Side-chain changes in a minibinder against a bacterial chemotaxis protein

The starting design is an 80-residue minibinder that lays its second and third helices against a largely helical face of a bacterial chemotaxis protein. All structures and binding outcomes here are computed predictions, and none has been checked by experiment.

The target, possibly one domain of the full protein, is: MDLHQAVEKHAEWKVKFRSAISKKETMDALTIAKDNCCELGKWLHGDAKSRYGSLPSYAECLLKHATFHAEAGKVAHAINAKNFDQAEAMLGGGTSYYQASSAVGVAIGHLRKEIGA

The starting binder is: QSDEELYDRVGDREEDVLLTMWGWFQEAEERGAVTAEDERRFVELLRRFRRVARNPNASPAARERAKRRLFDLVARRMRQ

Here is the predicted structure of the unmutated complex.
Amino acid sequence: MDLHQAVEKHAEWKVKFRSAISKKETMDALTIAKDNCCELGKWLHGDAKSRYGSLPSYAECLLKHATFHAEAGKVAHAINAKNFDQAEAMLGGGTSYYQASSAVGVAIGHLRKEIGA
Amino acid sequence: QSDEELYDRVGDREEDVLLTMWGWFQEAEERGAVTAEDERRFVELLRRFRRVARNPNASPAARERAKRRLFDLVARRMRQ
Repeated sequence: MDLHQAVEKHAEWKVKFRSAISKKETMDALTIAKDNCCELGKWLHGDAKSRYGSLPSYAECLLKHATFHAEAGKVAHAINAKNFDQAEAMLGGGTSYYQASSAVGVAIGHLRKEIGA
Repeated sequence: QSDEELYDRVGDREEDVLLTMWGWFQEAEERGAVTAEDERRFVELLRRFRRVARNPNASPAARERAKRRLFDLVARRMRQ
């Protein structure tokens, strides 16, 4: 697993959401909400579970990553419901989306440090 | 704290650069200091740094330029 790619891919979500809002395009909210379809998620539920499953940083990363995808799914759902003002507000500061995005970044950092990657 | 002191604290490892810059950029986003164009530019610069950092044939100067461009965007938005 390339944890550096995980940072890049998760930083992209806000750009993707703003693009969908601007273009008024639908998104696959059900897939977005899943924590096992992205590269980091596949790794967390696969190899990482086997190799690092007892580490506190693994448990933290698993939880924060799932929480992020749940919040991302809510944004996608608002976009699909054509609630574009709501979707844009959900991407702002002080929101549960912001808190989840920040927390997953911290959790990736903690896991990387603990496993030596 | 000067920009140079802040730059020195980013570190040299790819993962330290990426995580630090993303964390700082998100803090600026939270304050409303970042436009949609800045978000697109951030992801572009982050990708460029990652590609250069992983290229064994890239010069140290090329890597430093990519890191500096990413930092300059982030630092400018942190000051807003």

The binder's second helix runs from target H4 and R112, across V7 and G105, to Y98. Its third helix faces charged target residues, including D2, E8, E12 and R18. Each step mutates the running best, initially the starting design, and is judged against it.

The first variant, L19D, is predicted to bind far less strongly. On the second helix, leucine rests against target V7, I108 and G109, whereas with aspartate the binder cannot be placed reliably. Burying a charge in this nonpolar patch is probably costly, and leucine stays.

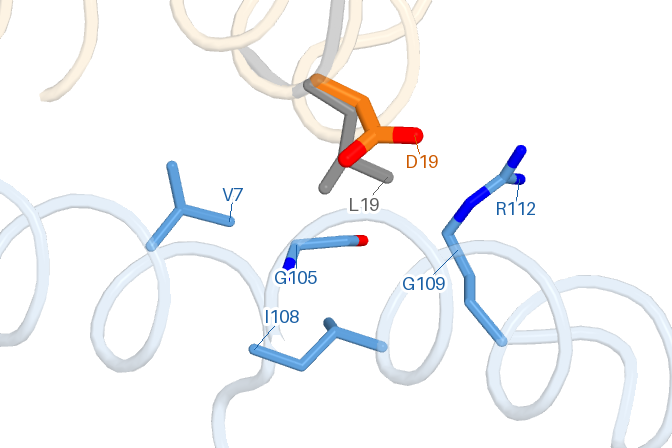
L19D laid onto the earlier pose, with the old side chain gray, the new one orange, and target V7, G105, I108, G109 and R112 blue. Throughout, dashed lines are the polar contacts of just the one model drawn; the text follows the consensus of the predictions, so the two can differ.

The Q26Y variant's predicted affinity falls sharply. Glutamine, on the second helix, hydrogen-bonds to target S101 and the backbone of S102. The variant has no dependable binding position and is dropped, perhaps because a bulky ring cannot reproduce that polar fit.

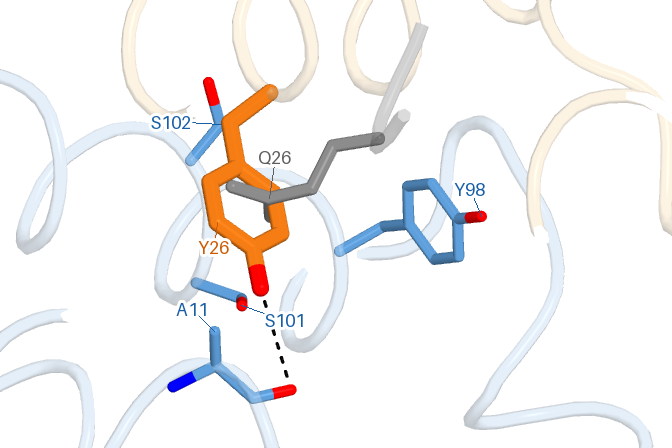
Q26Y beside target A11, Y98, S101 and S102.

The A36M change seems to hurt modelled binding badly. This third-helix alanine only grazes target R18, and methionine leaves the binder's placement uncertain. A long side chain may crowd the site, although so faint a contact explains little. Alanine stays.

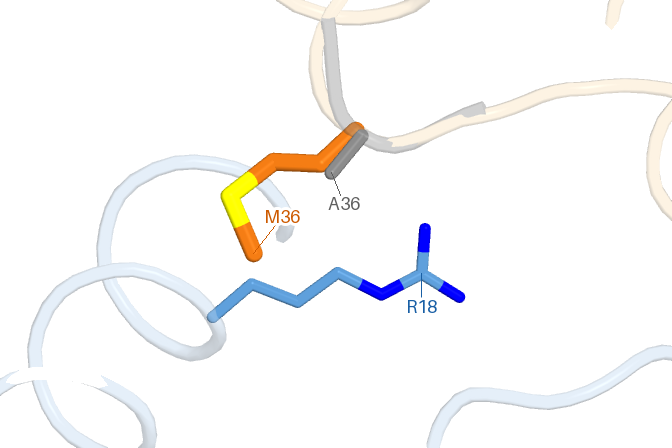
A36M beside target R18.

The sequence containing E27S is expected to bind far more loosely and is set aside. The second-helix glutamate merely brushes target Y98, yet with serine no convincing complex emerges. The contacts do not account for this loss.

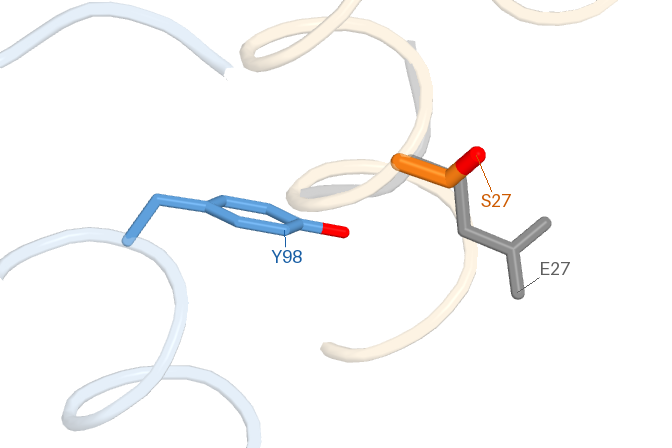
E27S laid onto the earlier pose, near target Y98.

In the variant combining E14T, Q26L and E30Y, the computed interaction is greatly weakened. Along the second helix, E14 originally meets target H4, Q26 bonds to S101 and S102, and E30 lies against G93 and Y98. The variant cannot be positioned with confidence and is discarded. Leucine cannot make glutamine's side-chain hydrogen bonds, but any of the mutations could be responsible.

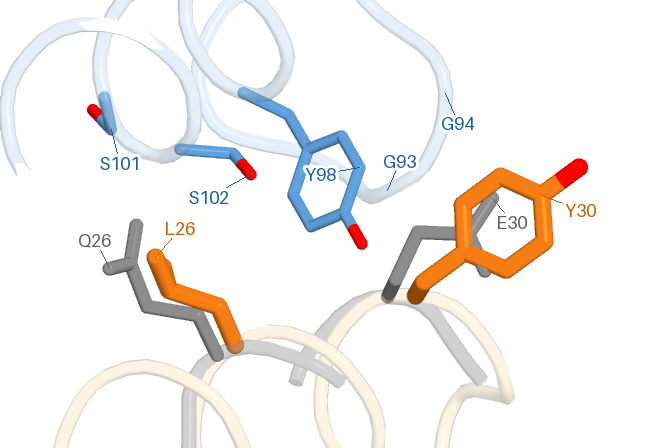
Q26L and E30Y among target G93, G94, Y98, S101 and S102.

Predicted binding after D16E, E27A and E30Y is much reduced. Binder D16, also on the second helix, starts with a salt bridge to target R112, while E27 and E30 lie near target Y98. Glutamate preserves the charge at position 16, but with no reliable structure for the combination, the cause is unresolved. None is retained.

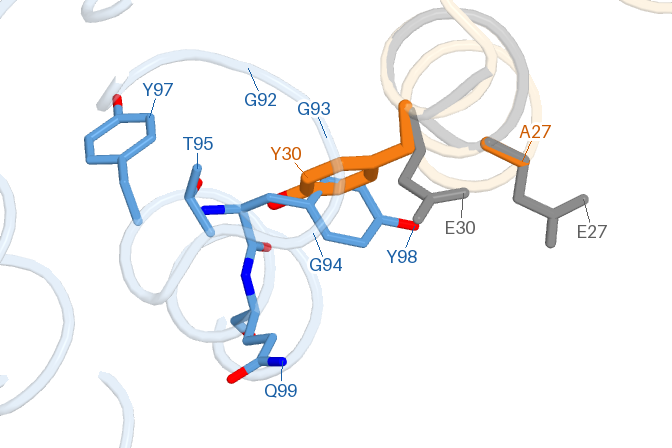
E30Y and E27A laid onto the earlier pose, near target G93, G94 and Y98.

The D16Y variant is predicted to bind far less strongly. Tyrosine removes the charge that pairs with target R112, and the binder has no settled placement. The lost salt bridge or the added bulk could explain this. The starting design remains the running best.

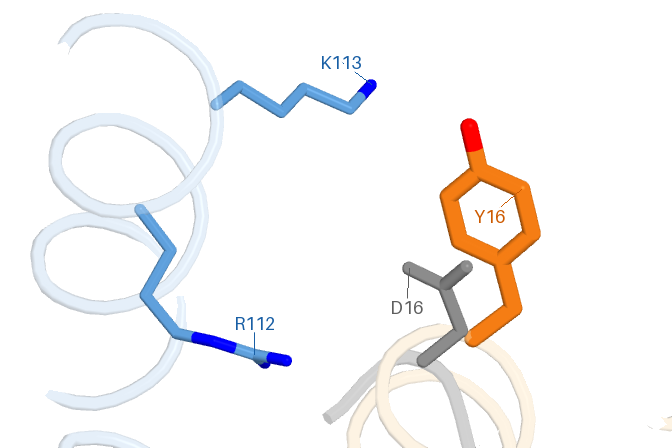
D16Y beside target R112 and K113.

The E15L variant's predicted affinity rises greatly, making it the running best. On the second helix, glutamate hydrogen-bonds to target H4 and forms a salt bridge with R112. Leucine gives up these bonds but still touches both residues and reaches target L3. Elsewhere, binder L19 trades target G109 for G105, W22 gains target V104, and L46 leaves target E8. The site seems to reward nonpolar contact over polar bonds, which must repay the cost of shedding water.

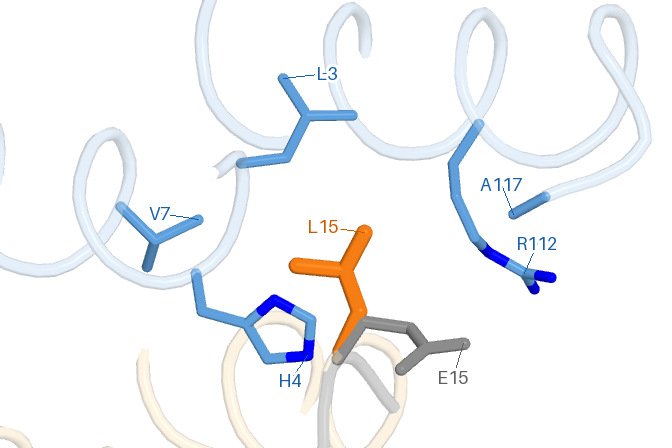
E15L among target L3, H4, V7 and R112.

The E30A change seems to do little to modelled binding and is not adopted here. Alanine keeps the contact with target Y98 but loses glutamate's contact with G93 and its hydrogen bond to the G94 backbone. Those interactions appear dispensable.

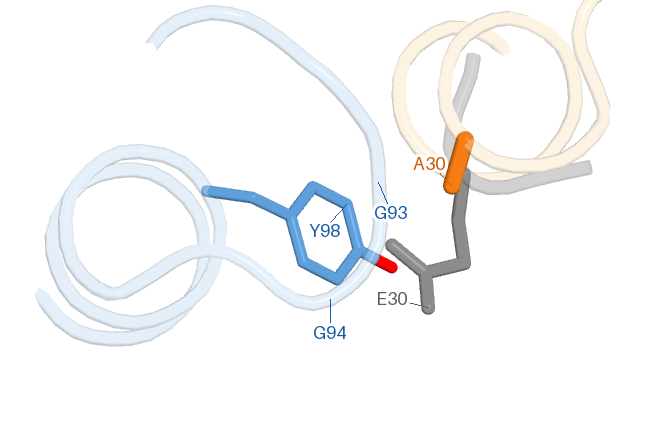
E30A beside target G93, G94 and Y98.

The sequence containing R13N is expected to bind more tightly and becomes the running best. Arginine in this binder loop holds a positive charge near target R112, whereas neutral asparagine only skims it, so relief of repulsion is the likely benefit. Binder L46 also regains target E8, while R50 loses its salt bridge to target D2.

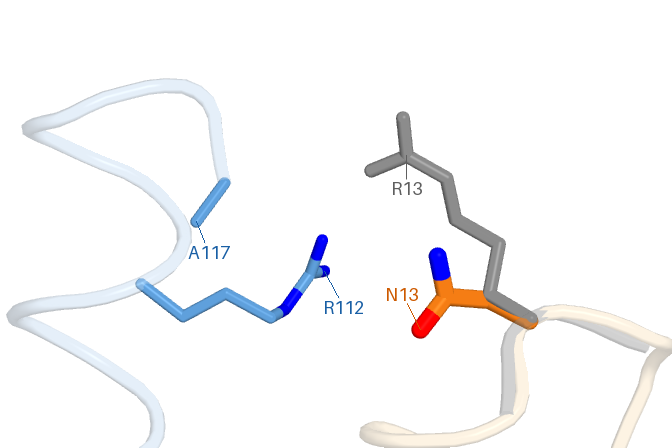
R13N near target R112 and A117.

In the A36P variant, the computed interaction is roughly preserved. Proline sits more fully against target R18 than alanine does, without evident benefit, so alanine stays. Compactness may explain why proline is tolerated and methionine is not, although they are tried in different backgrounds.

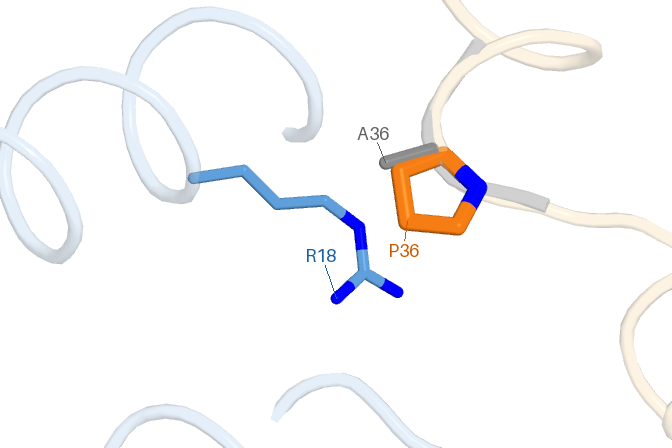
A36P beside target R18.

Predicted binding after L18D, E30A and V43I is reduced, and the set is dropped. On the second helix, D18 keeps leucine's contact with target H4, adds a hydrogen bond to it and reaches V7, while A30 retains only target Y98. On the third, I43 adds target A11 to valine's contact with E12. Binder F49 gains target H4, but L15 and R54 lose it, and L46 loses target E8. Since E30A alone is about neutral earlier, suspicion falls on a charge near V7 or the larger residue at 43, which this step cannot separate.

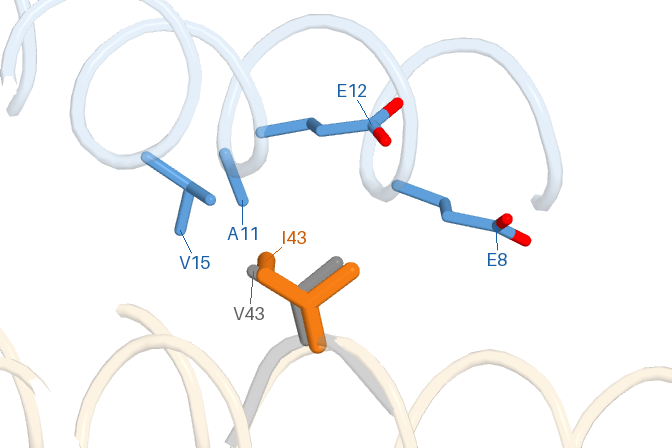
V43I among target E8, A11, E12 and V15.

The variant with L18M, E29D and E30A is predicted to bind more strongly, and all three pass into the running best. Methionine extends leucine's contact from target H4 to V7. Further along the second helix, E29 lies against target K14 and pairs with its charge, whereas D29 forms salt bridges with both K14 and R18. A30 again keeps only target Y98. Binder E39 takes over target V15 from R40, L19 loses target I108, and Q26 loses its bond to target S102. Wider nonpolar coverage and better charge pairing are both plausible causes, but neither is isolated.

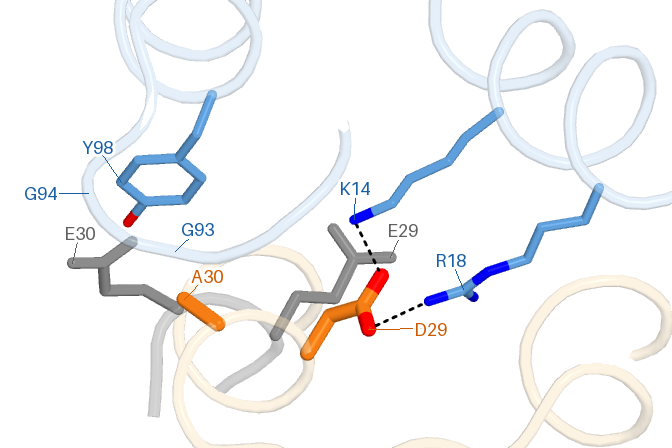
E30A and E29D with target K14, R18, G93, G94 and Y98.

The L19M variant's predicted affinity decreases, so leucine stays. Leucine touches target V7 and G105, while methionine meets only G109. Being nonpolar is apparently insufficient here, and leucine's branched shape may matter.

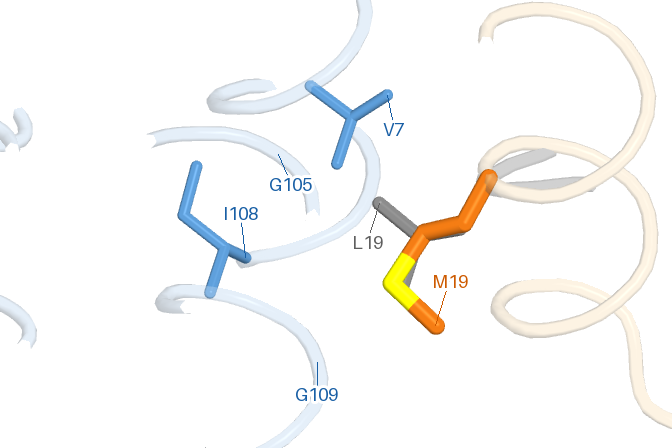
L19M among target V7, G105, I108 and G109.

The L19H change seems to hurt modelled binding and is not kept. Histidine retains target G105 and adds G109 but loses V7. Binder D16 also loses its salt bridge to target R112, and V43 its contact with target V15. As with methionine, the decline accompanies a departure from V7.

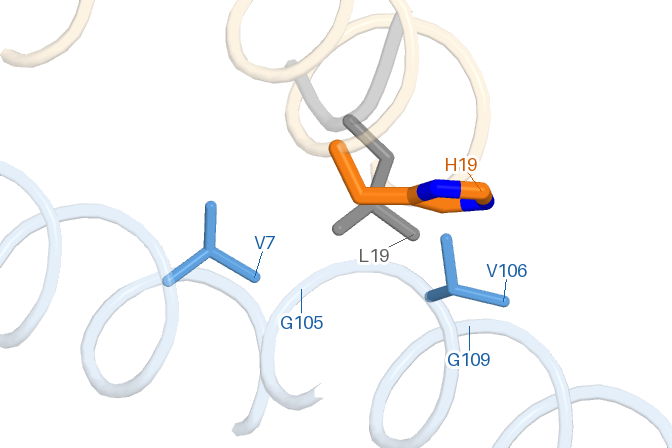
L19H among target V7, G105, V106 and G109.

The sequence containing D16S, M18L and D29E is expected to bind more loosely and is set aside. Serine gives up the salt bridge to target R112, and leucine keeps target H4 but loses V7. Glutamate still pairs with target K14 and R18. Binder L19 regains target I108, R50 again pairs with target D2, and R40 replaces E39 against target V15. The losses at 16 and 18 offer the likeliest explanation, though their shares are unknown.

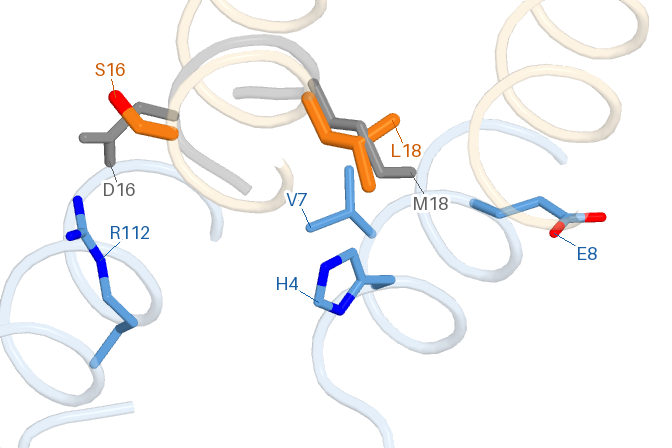
M18L and D16S with target H4, V7, E8 and R112.

In the R50P variant, the computed interaction is about the same, and arginine stays. On the third helix, arginine touches target H4 and Q5 and forms a salt bridge with E8. Proline keeps only H4, to which binder R54 gains a hydrogen bond. That bond may compensate, but the tolerance is surprising for a residue that usually disrupts helices.

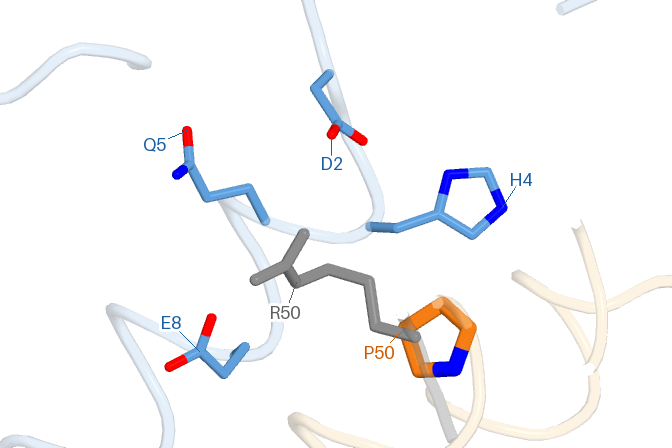
R50P beside target D2, H4, Q5 and E8.

The overall best design carries R13N, E15L, L18M, E29D and E30A. Its interface is modelled with confidence, and it is predicted to bind far better than the starting design.

Its sequence is: QSDEELYDRVGDNELDVMLTMWGWFQEADARGAVTAEDERRFVELLRRFRRVARNPNASPAARERAKRRLFDLVARRMRQ

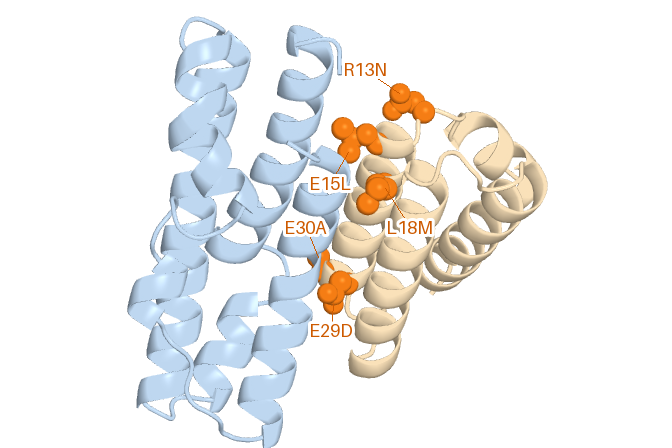
The final complex, with the target pale blue, the binder pale orange, and side chains that differ from the start as orange spheres.

Against this target, the predictions favor a nonpolar strip on the binder's second helix. Leucine at 15 covers target L3 and H4, and leucine at 19 meets V7 and G105. Binder W22, never varied, lies between target helices, and methionine at 18 is supported only in combination. Around this strip, the favored residues are aspartate at 16 and a neutral residue at 13 near target R112, glutamine at 26 against target S101, and an acid at 29 facing target K14 and R18. On the third helix, the unvaried E39, R47 and R54 supply further complementary charges.

Binder position 30 tolerates alanine, and 36 and 50 tolerate proline, without predicted gain. The predictions argue against positive charge beside target R112, replacing binder L19, tyrosine at 16 or 26, methionine at 36 and, for reasons the contacts leave open, serine at 27.